Mutational analysis of a nanobody modelled against a Pedobacter DUF2442 domain-containing protein

The nanobody covered a surface near the N-terminus of its target, a DUF2442 domain-containing protein from Pedobacter. Neighbouring strands presented aliphatic and aromatic side chains there, bordered by the polar start of the chain and an acidic loop. All structures and effects on binding reported here came from computation, and none was measured.

Target sequence: MQSFEITHWGKQILVIPLGKMEFKLYYNDELIASITNQLNAGRSYWSSPNLDASEANLLGSIITSKLY

Starting nanobody sequence: QVQLQESGGGLVQAGGSLRLSCAVSGITGSIRLTYWYRQAPGKQRELVAIIFSSGIIDYADSAKGRFTISRDNTKNTVYLQMDNLKPEDTAVYYCNANAGNVDYWGQGTQVTVSS

In silico complex, binder last:
Amino acid sequence: MQSFEITHWGKQILVIPLGKMEFKLYYNDELIASITNQLNAGRSYWSSPNLDASEANLLGSIITSKLY
Amino acid sequence: QVQLQESGGGLVQAGGSLRLSCAVSGITGSIRLTYWYRQAPGKQRELVAIIFSSGIIDYADSAKGRFTISRDNTKNTVYLQMDNLKPEDTAVYYCNANAGNVDYWGQGTQVTVSS
């Protein structure tokens, strides 16, 4: 379980993994989003109470690319 | 060698209090942030509280108003004061420290809240 940084919206964002499917995102030490990867019948979705679906999926793809 | 040692756990009745400590040793650089997370059997890990080197703090909703994270820089120790404890707070509590872009964590301390 290793935290890492991504660059998005022109910002350095800290990502804290809470397991395989849940991530907390911080900018300037402030929580900006919680994002969840959900698996349903082998399909992956990203969702967030803080972001709309398109933003959640975009961040999810960036996170997946960093982990890959 | 970096080591994190959690302490302060135990058995307490609902409504009671505990103070957890996370002592960090062996670090040659600066700690960027320290956080507490917890895990009950069969459940996912849950962030409880985080304190950044800047002094900025974030709490999980379940912790707000009841738990307080603080830091003693002279001892490289972070505390979690837990008040008004409830049975649903029962879990192993772990601390994590990020230094040099590397996360370090301890073995955890058990907190058990009886009704």

Residues are numbered sequentially along each chain, rather than by an antibody convention. Every mutation was made in the nanobody, and each candidate was built from and compared with the current lead, initially the starting sequence.

(1) Y35L/D103I replaced Tyr35 in CDR1, which lay against target Ile16, and Asp103 in CDR3, which hydrogen-bonded to target Gln2 and Ser3. The predicted outcome for binding was a decline. No reliable pose emerged. Isoleucine cannot form side-chain hydrogen bonds and leucine has less reach than tyrosine, so either change could have been responsible.

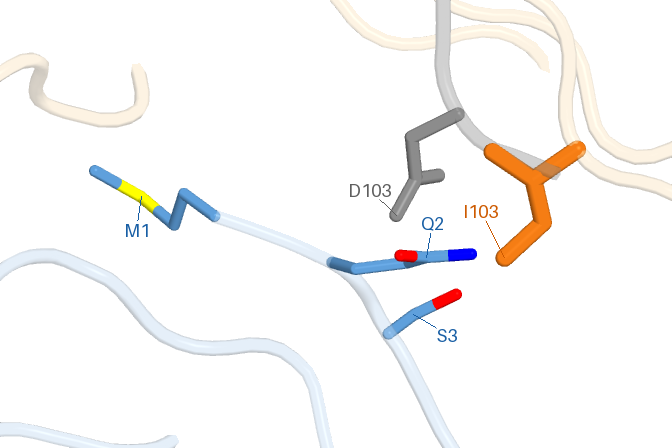
D103I beside target Met1, Gln2 and Ser3, with the old side chain in gray, the new one in orange and target residues in blue. Dashes in these pictures mark polar contacts in a single prediction; a bond that most other predictions lack is treated as absent in the text.

(2) D58H/N98L altered Asp58 in CDR2, which touched and hydrogen-bonded to target Tyr26, and Asn98 in CDR3, which hydrogen-bonded to target Ser3. With the pair in place, predicted binding rose, and this candidate became the current lead. His58 packed against target Tyr26 and Glu30 and hydrogen-bonded to the Asp29 backbone, while Leu98 met target Leu14. Nanobody Arg32, Arg45 and Leu47 lost contact with target Leu14, Met1 and Lys24, respectively. Removing a negative charge beside the acidic loop and adding hydrophobic contact on the strand may both have helped.

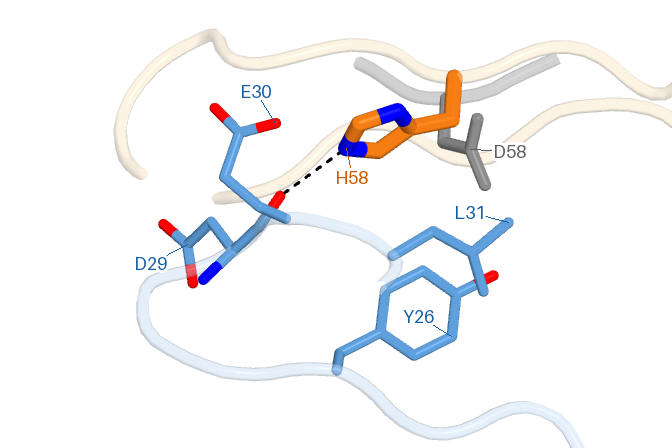
D58H with target Tyr26, Asp29, Glu30 and Leu31.

(3) Y35W/D103N enlarged the ring resting on target Ile16 and neutralised the aspartate bonded to target Ser3. The candidate showed a large loss in predicted affinity and could not be placed with confidence. Tryptophan may have fitted poorly, or asparagine may have been an inadequate substitute for a carboxylate that accepts hydrogen bonds through both oxygens.

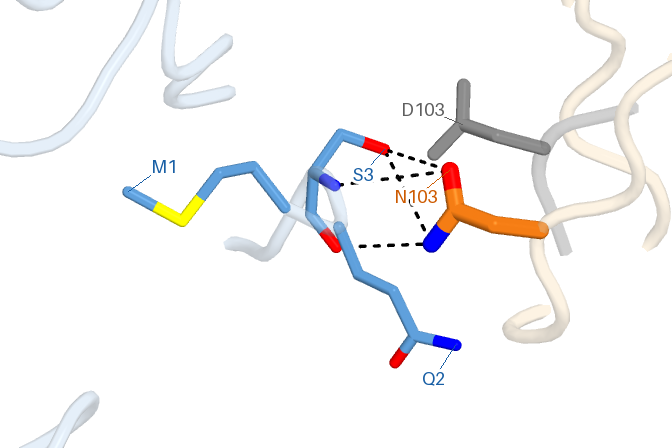
D103N with target Met1, Gln2 and Ser3.

(4) F52W/S54Y changed two CDR2 residues: Phe52, which packed against target Tyr26 and Asp29, and Ser54, which hydrogen-bonded to that aspartate. Relative to the current lead, modelled binding deteriorated sharply. The pose was uncertain, perhaps because the larger side chains disturbed a close fit around the target loop.

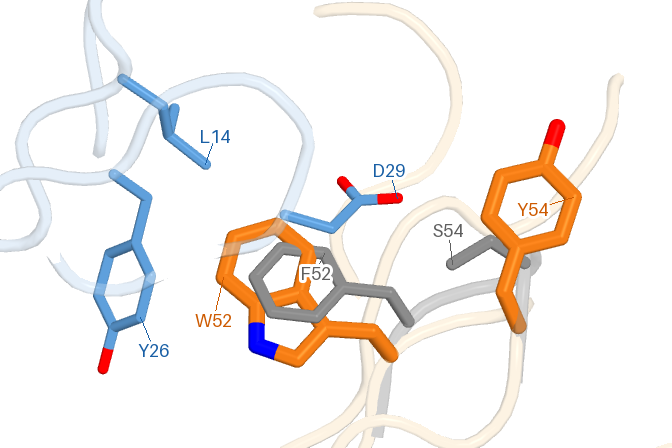
F52W/S54Y with target Leu14, Tyr26 and Asp29.

(5) S30P/I56L exchanged Ser30 in CDR1, which had no stable target contact, and Ile56 in CDR2, which rested on target Asp29. The computed result was a large decline in binding. Pro30 made no stable contact either, and Leu56 still touched Asp29, but nanobody His58 lost its backbone hydrogen bond to that residue and its contact with target Glu30. Either the constraint of proline or the different branching of leucine might have shifted the nanobody against the loop.

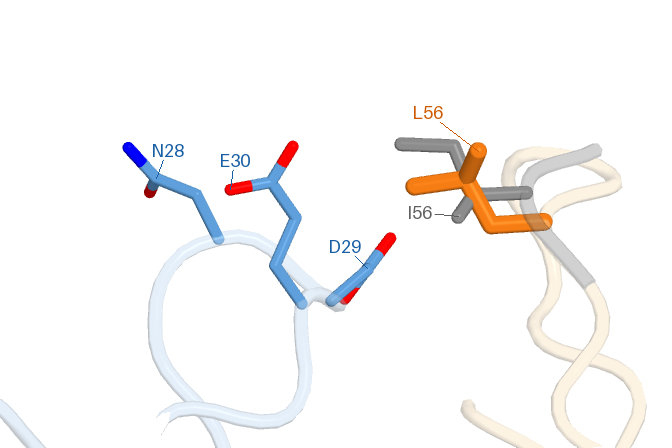
I56L with target Asn28, Asp29 and Glu30.

(6) F52N/S54H put a small amide in place of the ring on target Tyr26 and Asp29, and an imidazole in place of the hydroxyl bonded to Asp29. Predicted binding fell steeply, and no dependable pose was found. Both new residues can donate hydrogen bonds, but this apparently did not compensate for losing the aromatic surface, the compact serine, or both.

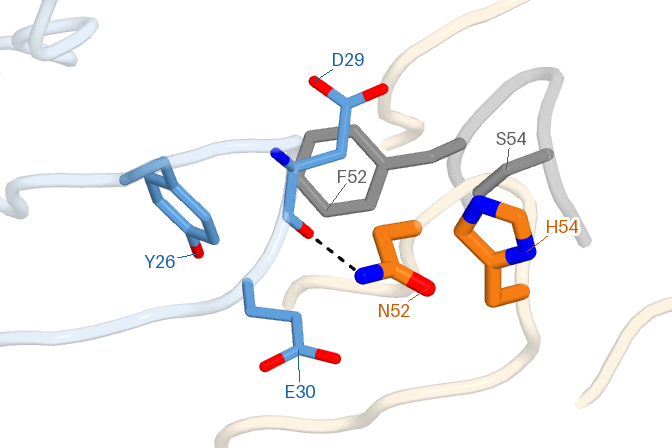
F52N/S54H with target Tyr26, Asp29 and Glu30.

(7) T34N/G100N introduced asparagine at Thr34 in CDR1 and Gly100 in CDR3, neither of which held a steady contact with the target. The model gave a gain in affinity, making this the current lead. Neither asparagine engaged the target consistently. Elsewhere, nanobody Arg32 regained target Leu14, His58 reached target Leu31 and framework Trp105 met target Met1, while Asp103 stopped packing against target Gln2. The benefit was probably indirect, perhaps through loop conformation, and could not be assigned to either mutation alone.

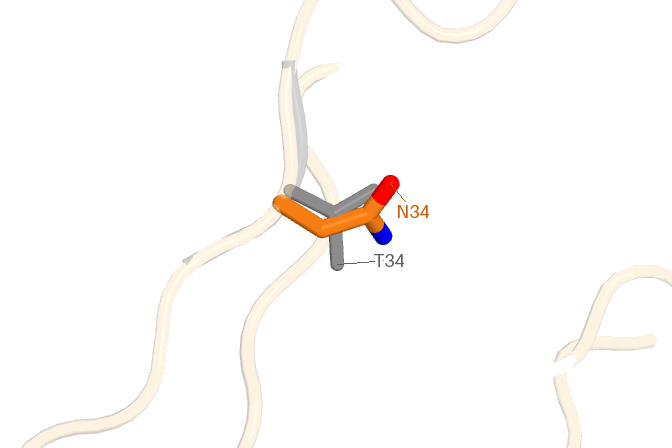
T34N, with no target residue near enough to be drawn.

(8) R32Y/F52H replaced Arg32 in CDR1, which formed a salt bridge with target Glu5 and touched Leu14, and Phe52, which lay on target Tyr26 and Asp29. Computed binding was far poorer than for the current lead, with no trustworthy pose. Tyrosine lacks the charge for the salt bridge, and histidine is smaller and more polar than phenylalanine, so both sites may have suffered.

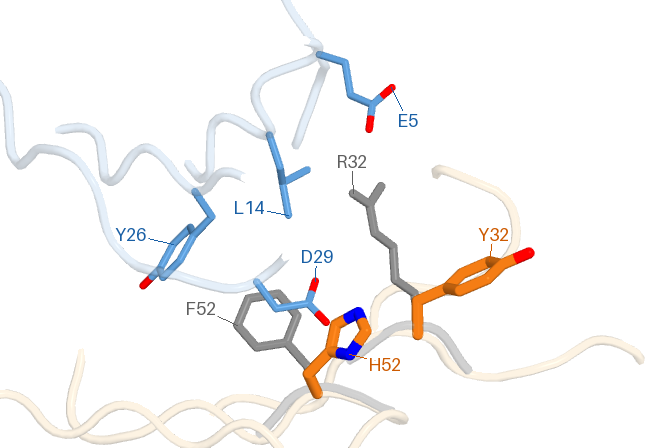
R32Y/F52H laid onto the earlier design's pose, with target Glu5, Leu14, Tyr26 and Asp29.

(9) I56L/D103F changed the isoleucine against target Asp29 and the aspartate that hydrogen-bonded to target Gln2 and Ser3. A large decline in binding was predicted, and the complex had no well-defined arrangement. Phenylalanine could not have kept the side-chain bonds to the target's N-terminal segment, although Leu56, also present in candidate 5, may have contributed.

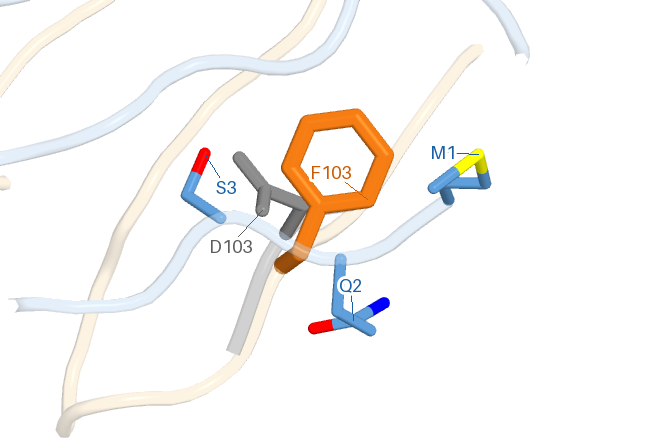
D103F laid onto the earlier design's pose, with target Met1, Gln2 and Ser3.

(10) R32K/F52L retained a positive charge where Arg32 paired with target Glu5, and a hydrophobic side chain where Phe52 met target Tyr26 and Asp29. With these mutations, expected binding dropped sharply. No confident placement resulted. Shape may have mattered as well as chemical class, since lysine lacks the broad guanidinium group and leucine the flat ring.

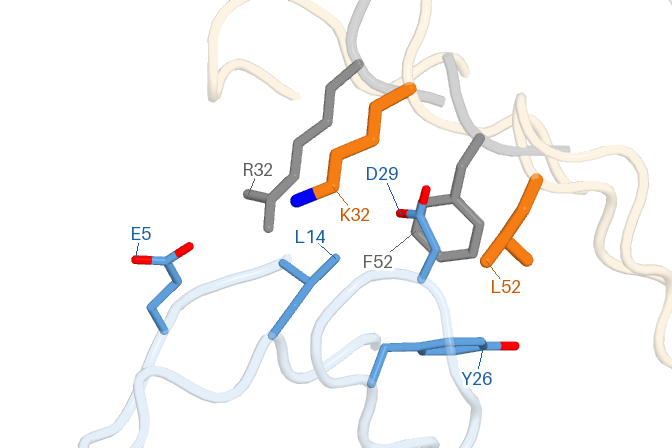
R32K/F52L with target Glu5, Leu14, Tyr26 and Asp29.

(11) I50L/S54H altered Ile50 in CDR2, which packed against target Tyr26, and the serine bonded to target Asp29. The candidate suffered a large loss of modelled affinity and gave no reliable pose. Its sharing of His54 with candidate 6 suggested a poor fit at that position, but an effect of Leu50 could not be excluded.

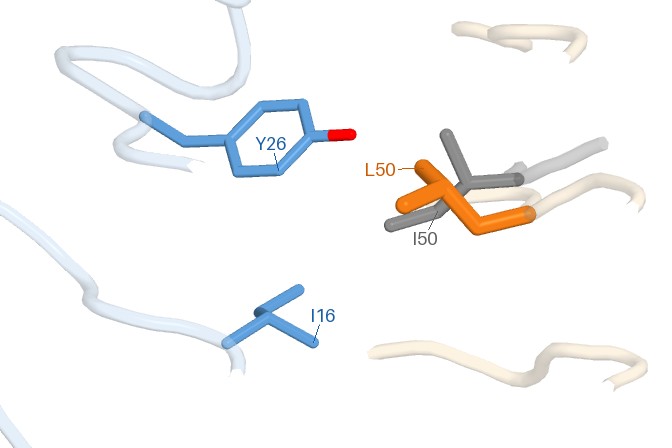
I50L with target Ile16 and Tyr26.

(12) L33Y/S54Y placed tyrosines at Leu33 in CDR1, which only grazed target Leu14 and Ile16, and at Ser54, the partner of target Asp29. Against the current lead, predicted binding worsened greatly. The pose was unresolved, leaving no evidence that Tyr33 improved packing. As in candidate 4, Tyr54 may have held its hydroxyl too far out to replace that of serine.

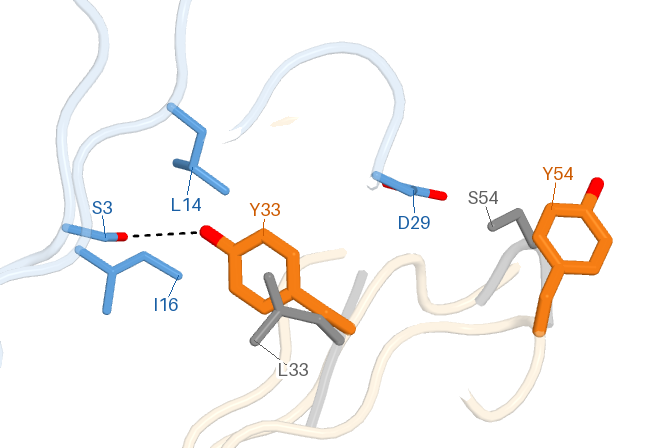
L33Y/S54Y with target Ser3, Leu14, Ile16 and Asp29.

(13) F52Y/S54V added a hydroxyl to the ring on target Tyr26 and Asp29 and removed the one bonded to Asp29. The computed outcome was a steep decline in binding, without a dependable pose. Valine is small but has no side-chain donor, so size alone might not suffice at position 54, although Tyr52 could equally have been at fault.

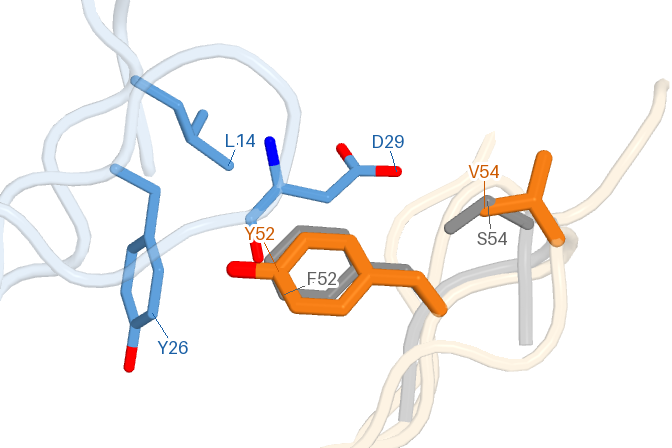
F52Y/S54V laid onto the earlier design's pose, with target Leu14, Tyr26 and Asp29.

(14) H58D/L98N restored two starting residues, removing the histidine that contacted target Tyr26, Asp29, Glu30 and Leu31 and the leucine on target Leu14. With the reversions in place, predicted binding fell. Asp58 recovered its hydrogen bond and packing with Tyr26 but lacked the other contacts, and Asn98 only brushed target Ser3. This supported the interpretation of candidate 2, again without separating the two positions.

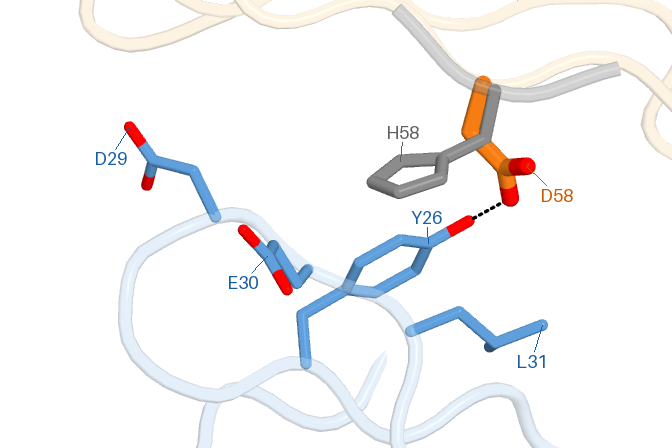
H58D with target Tyr26, Asp29, Glu30 and Leu31.

(15) H58F/V102I replaced the histidine spanning target Tyr26 and the acidic loop, together with Val102 in CDR3, which scarcely touched target Gln2. The model indicated a large loss of affinity. Ile102 remained just as peripheral, whereas Phe58 kept only the contact with target Leu31. The likelier cause was therefore at position 58, where phenylalanine offered no ring nitrogen to bond with the target Asp29 backbone.

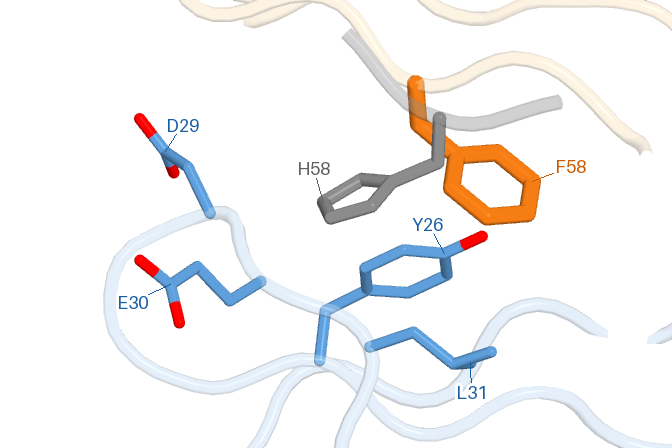
H58F with target Tyr26, Asp29, Glu30 and Leu31.

(16) H58F/L98N exchanged the same histidine and the leucine resting on target Leu14. Relative to the current lead, computed binding deteriorated severely, and no reliable pose remained. Candidate 14 also carried Asn98 yet declined less, suggesting that phenylalanine suited this polar site even less than aspartate did.

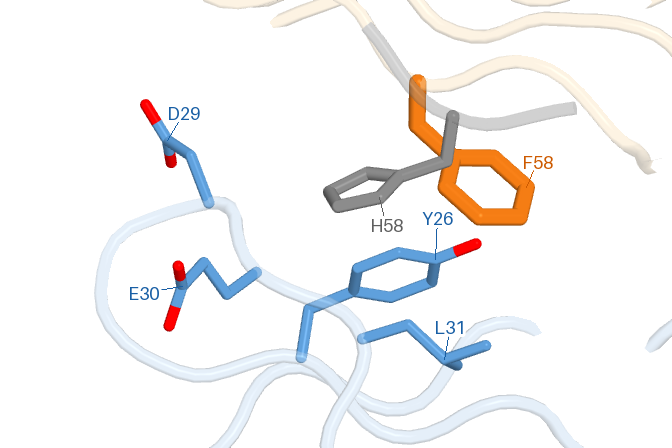
H58F, as modelled in candidate 16, with target Tyr26, Asp29, Glu30 and Leu31.

The best design overall was candidate 7, which carried T34N/D58H/N98L/G100N. It was predicted to bind far better than the starting nanobody, although confidence in its modelled interface was only moderate.

Final nanobody sequence: QVQLQESGGGLVQAGGSLRLSCAVSGITGSIRLNYWYRQAPGKQRELVAIIFSSGIIHYADSAKGRFTISRDNTKNTVYLQMDNLKPEDTAVYYCNALANNVDYWGQGTQVTVSS

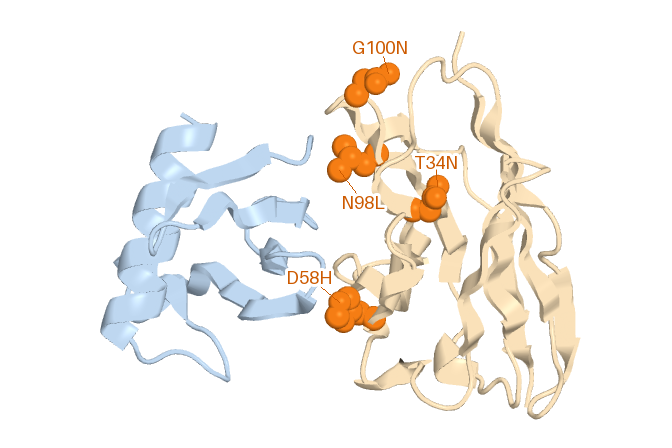
The whole final complex, with the target in pale blue, the nanobody in pale orange and side chains that differ from the start as orange spheres.

Because mutations always came in pairs, preferences at single positions remained inferences. Around target Tyr26 and the acidic loop, the predictions favored a closely fitted CDR2: isoleucines at 50 and 56, phenylalanine at 52, a small hydrogen-bond donor at 54, and histidine at 58, able both to pack and to bond with the target backbone. Along the strands, they favored hydrophobic cover, with Leu98 on target Leu14 and Tyr35 on target Ile16, while framework Arg45 and Leu47 covered target Leu18. Towards the target's N-terminus, they favored Arg32 opposite Glu5 and Asp103 bonded to Gln2 and Ser3, with framework Trp105 against Met1. Asparagines at 34 and 100 were favored together, despite making no steady contact.

The predictions argued against bulky or nonpolar residues at 54, aspartate or phenylalanine at 58, and loss of the charged side chains at 32 and 103. Even conservative exchanges at 32, 50, 52 and 56 appeared only in candidates predicted to bind far more weakly, so the models favored preserving the shapes of these side chains as well as their chemistry.